Side-chain swaps in an antibody Fv against 8-oxo-dGTP diphosphatase

The target is 8-oxo-dGTP diphosphatase from Pseudomonadota: MKKPVAAAVVHLDGKILITRRAPGQSLAGLWEFPGGKIEHEESPQECIIRELHEELGVESVAGEILTTTTHAYPGGEIELIAISVELQSTQFTLQVHDRFEWVRPQELLRYNLAPADTPIAQEIIRKYG

The starting Fv, with its heavy chain (HC) and light chain (LC) each numbered sequentially: VH: QVQLVQSGAEVKKPGASVKVSCKASGYINDNDVVNWMRQAPGQGLEWMGWILISNGATTYADKFQGRVTFTLDTSISTAYMELSRLRSDDTAVYYCARMHFLFDNLEYWGQGTLVTVSS VL: DVVMTQSPLSLPVTLGQPASISCRSSQSLVNKFDLTLLHWYLQKPGQSPQLLIYLASDRASGVPDRFSGSGSGTDFTLKISRVEAEDVGVYYCMQAAYSPSTFGQGTKLEIK

Predicted structure:
């Protein structure tokens, strides 16, 4: 079973958006690129627009796919899709996060990132750092 | 194959510190996470926290916050756990384990290090 | 903290008979990747724990097919279709969806 997941790469003024998951949420206290599971018949771009609205309360325009990583295992396959995103506002209403930071690419690995998001951070550093 | 080899058993007095090493042989994925657990005699497993191999960032279980420190020496593929201000109820076998970065399962375990705290 | 409750805590079994261990979590263990972060470990006498089942139902490499895992949401089951002498030990479920990761109390499987 293929499990596609979208993650937002928001690059604004030389910095990347990361968000910290709030207490009571899965992975509480860890930083991540906001996003989520791509739902049935949803494009990655539709997914990330929906997820940013739900999680941050902002409208966005999805751009190009920056990287796609596939992880196979006996029960299925996970496809992690990092998508470039342009926000139409930075006035966030946080739902599942309790903090956000704008971070220079070369500083991303100073944060306690969710382990699954580390490959995305490494690609951002390679591409923009 | 990945193997995790821990340092040998330690006997400590209350108030002392202990530092347990966990050396990996074989390939290590830079995205994997080293977890630390302990198991008191006759008891179940207790998660102590983790350290990210990629950047050394740590997460500690609240119970151990302020008493435990995880570190890495990537030049020799070794993780360390140091527990300070030891008490008799810290007597346990301490385990390191490598966690898969995506599945969060503990695929490879060290052999365990018995730490005995007695006066 | 997410509470993991195993039953039974002691499981005497006749060789060749099936065995079943229940694990229940206080919260759903599904993460943002739609993975169920519930894992089973076996600690044989005198040994370190070893991964048995991951993601609720996937067998780890080298694990015999008489072991199976099932469940979703909050209720999970580990089954052994025919118990062998080498299956003796303590079985732990673990959730990895929430920090701190937490283990069930353990189920000691013994041959009677």

However believable they look, the structures and binding effects here are computed, not measured.

Candidate 1. What does LC Asp34Ser do? In CDR-L1, the aspartate forms salt bridges with target Lys3 and Lys37, rests against Lys37 and makes a backbone hydrogen bond to Lys3. Result: predicted affinity falls. Serine still touches the lysines, and LC Ala97 gains a backbone hydrogen bond to target Ser26, but the salt bridges disappear. This positive patch probably favors a negative partner.

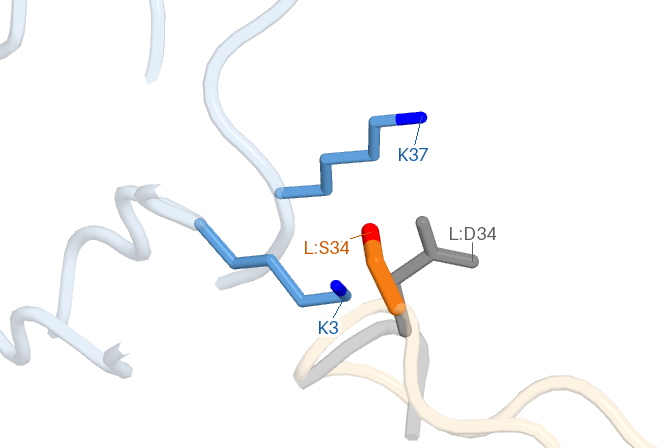
LC Asp34Ser beside target Lys3 and Lys37, with the old side chain gray, the new one orange and target residues blue. These views use one predicted model apiece and draw its polar contacts as dashes; the text goes by what most predictions agree on, which may be fewer bonds.

Candidate 2. How does LC Lys32Pro fare? This CDR-L1 lysine makes a salt bridge with target Glu32. Result: the candidate is predicted to bind far worse. No reliable bound structure emerges, so its contacts are unknown. Proline removes the charge and constrains the backbone, and either could matter.

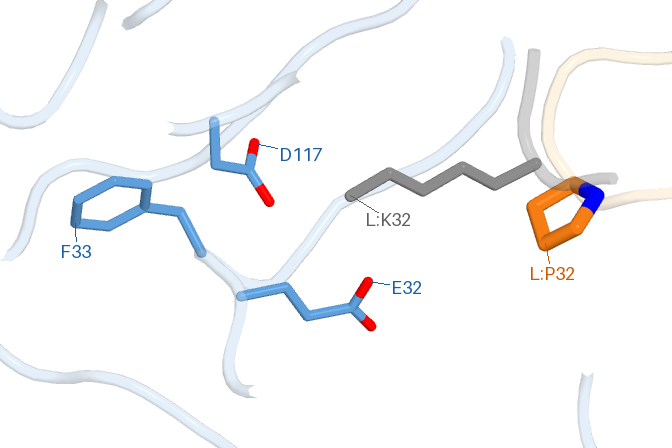
LC Lys32Pro with target Glu32, Phe33 and Asp117.

Candidate 3. What about LC Asp34Gln? The aspartate that pairs with target Lys3 and Lys37 becomes a longer, neutral amide. Result: predicted affinity falls below the parent's. Glutamine keeps only the packing against Lys37, suggesting that polarity cannot stand in for charge.

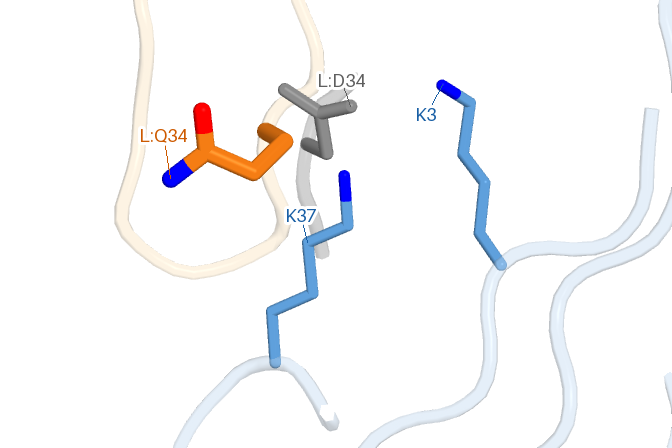
LC Asp34Gln with target Lys3 and Lys37.

Candidate 4. What follows from LC Phe33Leu? The CDR-L1 ring lies against target Val5 and Ala116. Result: predicted affinity is about the same, and the parent stays. Leucine holds on to Val5 but not Ala116, so an aromatic ring appears dispensable here.

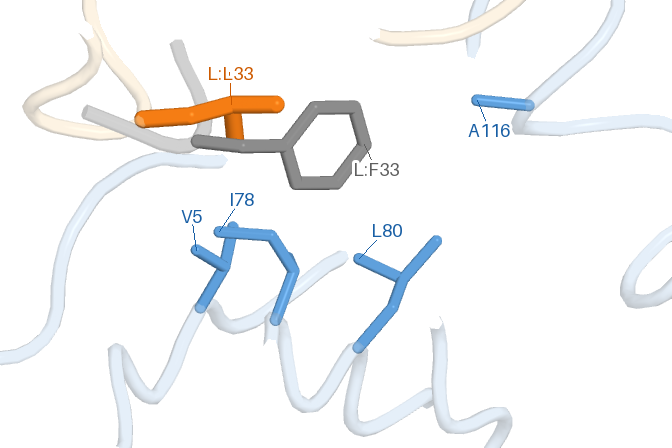
LC Phe33Leu among target Val5, Ile78, Leu80 and Ala116.

Candidate 5. How does LC Asp34Thr compare? A branched, hydroxyl-bearing side chain replaces the charged partner of target Lys3 and Lys37. Result: this version is predicted to bind worse. Threonine hydrogen-bonds to Lys3 and touches Lys37 but, like serine and glutamine, forms no salt bridge. The missing charge is the likely common cause.

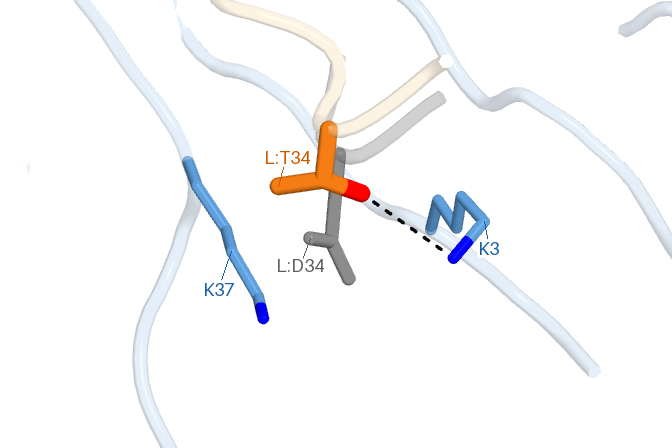
LC Asp34Thr with target Lys3 and Lys37.

Candidate 6. What happens with HC Leu102Asn? This CDR-H3 leucine nestles against target His71 and Ile78. Result: predicted affinity falls sharply. The candidate cannot be placed on the target with confidence. Asparagine is similar in size but polar, and is probably a poor match for a surface that leucine covers through nonpolar contact.

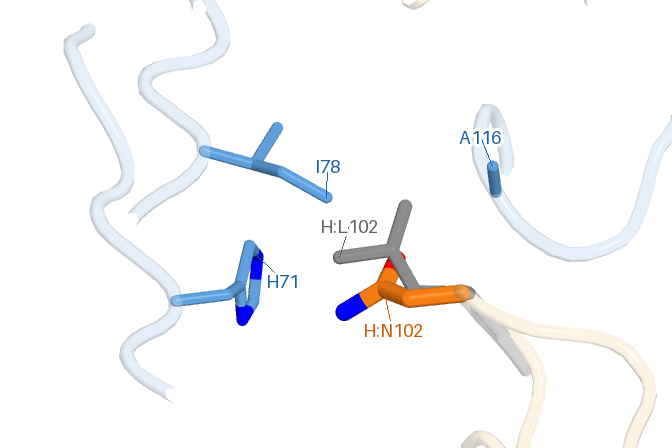
HC Leu102Asn, overlaid on the parent's pose, with target His71, Ile78 and Ala116.

Candidate 7. Does LC Phe33Ile make a difference? The parent's phenylalanine touches target Val5 and Ala116. Result: predicted affinity rises, and this becomes the parent. Isoleucine contacts Val5, while HC Asn55 gains packing against target Asn112. Leucine also touches Val5 without any benefit, so the local contacts do not explain the gain. Branching nearer the backbone may suit this loop.

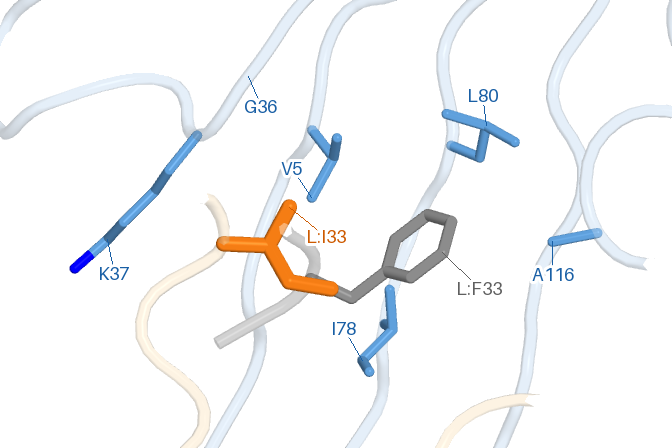
LC Phe33Ile among target Val5, Gly36, Lys37, Ile78, Leu80 and Ala116.

Candidate 8. What does LC Ala96Ser change? The CDR-L3 alanine only grazes target Ser26. Result: predicted affinity holds roughly steady, and the swap is not kept. Serine makes a backbone hydrogen bond to Ser26, which may merely replace a bond to water.

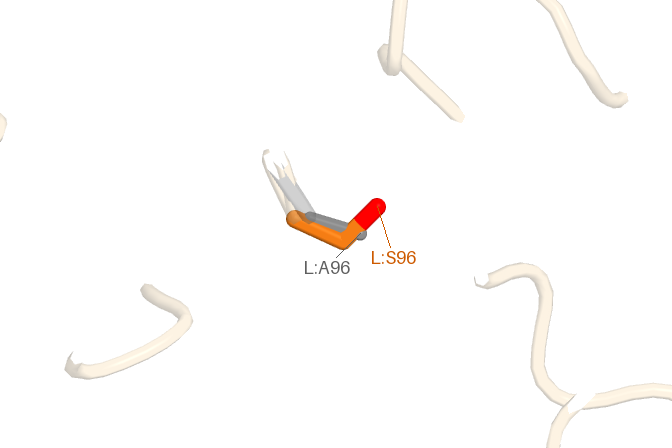
LC Ala96Ser, with no target residue near enough to be drawn.

Candidate 9. How does LC Lys32Tyr play out? In the current parent, the lysine forms salt bridges with target Glu32 and Glu55, close to the like-charged Arg21. It also hydrogen-bonds to the backbone of target Gly35, and its own backbone bonds to that of target Lys37. Result: a steep fall in predicted affinity. There is no trustworthy pose to inspect. Tyrosine and proline differ greatly in shape, so their shared lack of positive charge is the simplest explanation.

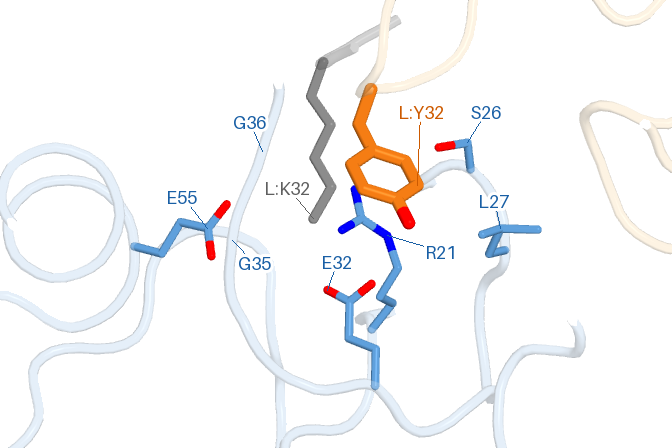
LC Lys32Tyr with nearby target residues, including Arg21, Glu32, Gly35 and Glu55.

Candidate 10. What comes of HC Trp50Tyr? The CDR-H2 tryptophan spans target Leu27 and Leu30. Result: the candidate is predicted to bind worse. Tyrosine reaches only Leu27, although LC Ala96 adds a backbone hydrogen bond to target Ser26. The smaller ring probably covers too little of this hydrophobic patch.

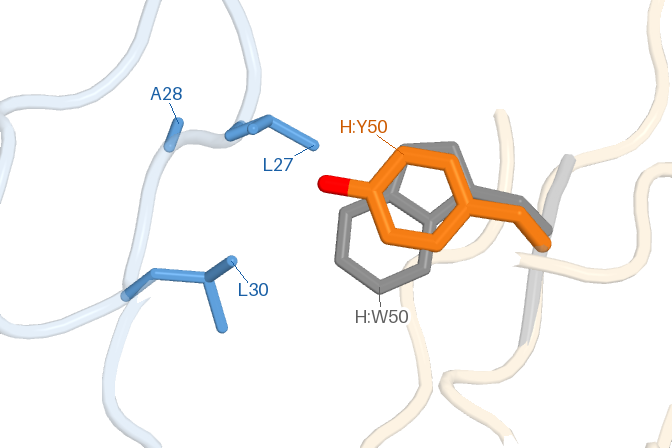
HC Trp50Tyr with target Leu27, Ala28 and Leu30.

Candidate 11. Where does HC Phe103Ile lead? This CDR-H3 phenylalanine leans on target Tyr73. Result: predicted affinity rises, and the swap carries forward. Isoleucine touches target Tyr73 and Pro74, as HC His100 now does while also hydrogen-bonding to the backbone of target Ala72. In exchange, HC Asn55 loses a hydrogen bond to target Asn112, LC Asp34 its salt bridge to target Lys3, and LC Leu35 its contact with target Ile78. The smaller side chain may let CDR-H3 settle closely enough to outweigh those losses.

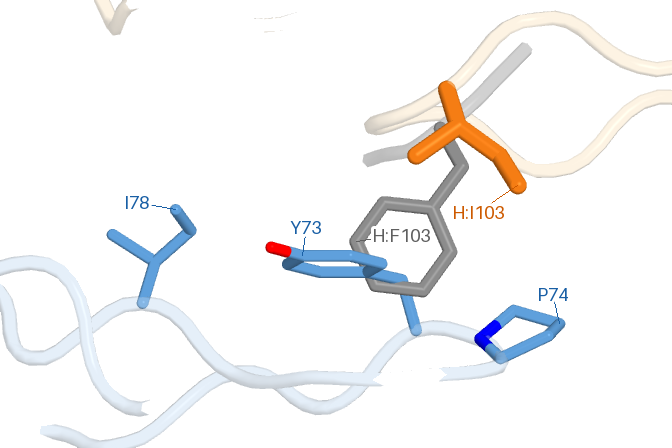
HC Phe103Ile with target Tyr73, Pro74 and Ile78.

Candidate 12. What is the effect of HC Asp104Leu? The CDR-H3 aspartate hydrogen-bonds to target Ser26. Result: the candidate is predicted to bind better and takes over as parent. Leucine trades that bond for contact with target Leu27, and framework residue LC Tyr54 gains a hydrogen bond to the backbone of target Pro74. HC His100 lets go of Pro74, and HC Leu102 of target Tyr73. A nonpolar neighbor probably suits Leu27 better than a charge that is costly to bury.

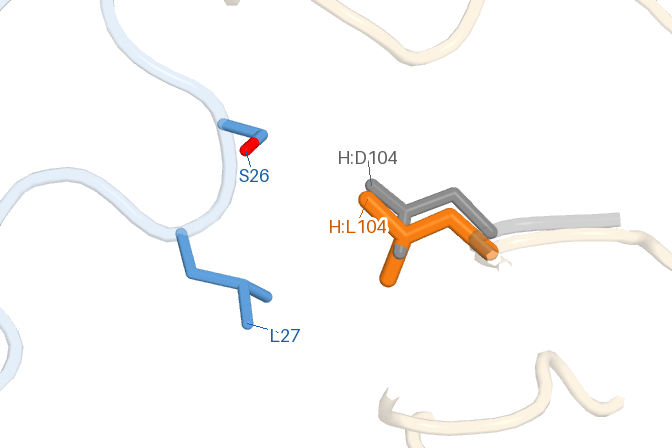
HC Asp104Leu with target Ser26 and Leu27.

Candidate 13. Does HC Val33Phe matter? This CDR-H1 valine has no consistent contact with the target. Result: predicted affinity rises, making this the parent. Phenylalanine reaches target Leu27, Leu30 and Pro115, though HC His100 loses its bond to the backbone of target Ala72. The ring likely fills hydrophobic space that valine is too short to occupy.

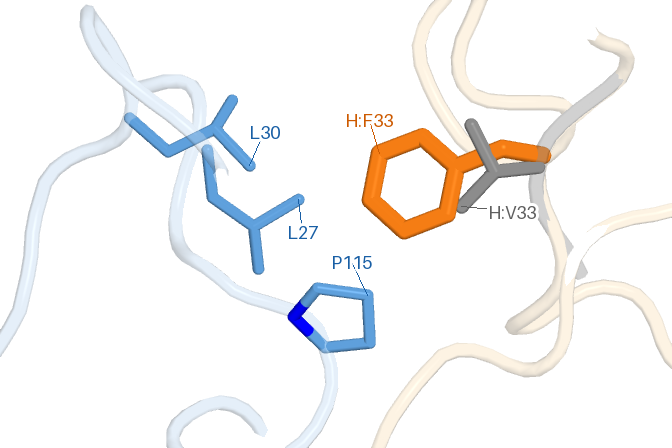
HC Val33Phe with target Leu27, Leu30 and Pro115.

Candidate 14. How about HC Asn31Trp? Also in CDR-H1, the asparagine sits against target Pro115. Result: predicted affinity hardly moves, so asparagine stays. Tryptophan touches target His71, Pro115 and Pro119, and HC Leu102 picks up target Ile78. The contacts do not explain why this broader coverage brings no gain.

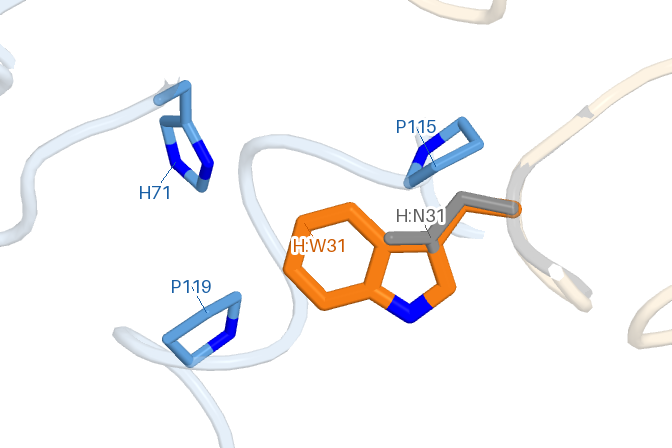
HC Asn31Trp with target His71, Pro115 and Pro119.

Candidate 15. What does LC Leu55Thr do? The CDR-L2 leucine rests on target Tyr73. Result: the candidate is predicted to bind about as well as the parent, which is retained. Threonine makes no lasting target contact, HC His100 loses Tyr73, and LC Tyr54 stops packing against target Pro74. These contacts may contribute little.

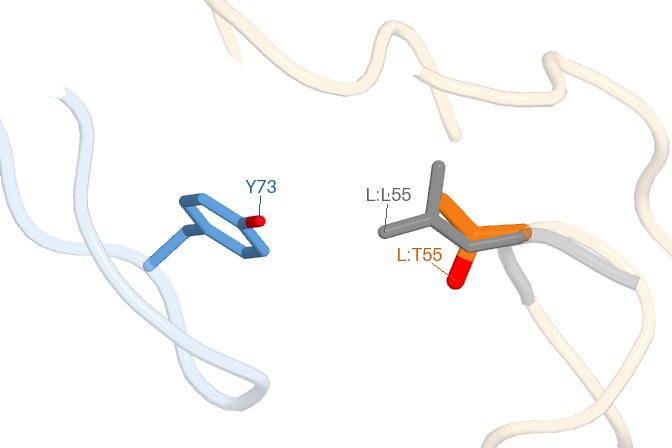
LC Leu55Thr with target Tyr73.

The best design overall is candidate 13, which combines LC Phe33Ile with HC Val33Phe, Phe103Ile and Asp104Leu. It has a confidently modelled interface and is predicted to bind far better than the start.

Its sequence is: VH: QVQLVQSGAEVKKPGASVKVSCKASGYINDNDFVNWMRQAPGQGLEWMGWILISNGATTYADKFQGRVTFTLDTSISTAYMELSRLRSDDTAVYYCARMHFLILNLEYWGQGTLVTVSS VL: DVVMTQSPLSLPVTLGQPASISCRSSQSLVNKIDLTLLHWYLQKPGQSPQLLIYLASDRASGVPDRFSGSGSGTDFTLKISRVEAEDVGVYYCMQAAYSPSTFGQGTKLEIK

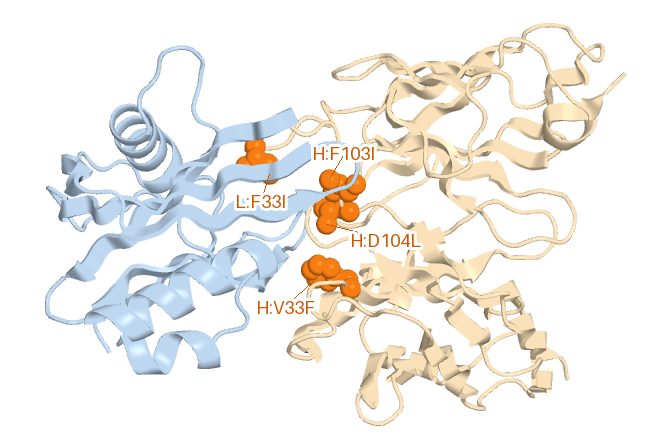
The whole final complex, with the target pale blue, the binder pale orange and side chains that differ from the start as orange spheres.

So what does this target want? The predictions favor hydrophobic cover for target Leu27, Leu30 and Pro115, supplied by the large rings of HC Phe33 and Trp50 together with HC Leu104. Near target His71 and Tyr73, they favor the aliphatic HC Leu102 and Ile103. Against target Val5, LC Ile33 is preferred to leucine or phenylalanine.

They also favor matched charges in CDR-L1. In the final model, positive LC Lys32 pairs with target Glu55, and negative LC Asp34 with target Lys3 and Lys37.

The swaps to avoid, by these predictions, are those that remove either charge, make HC Leu102 polar or shrink HC Trp50. Extra contact alone, as with LC Ser96 or HC Trp31, need not raise predicted affinity.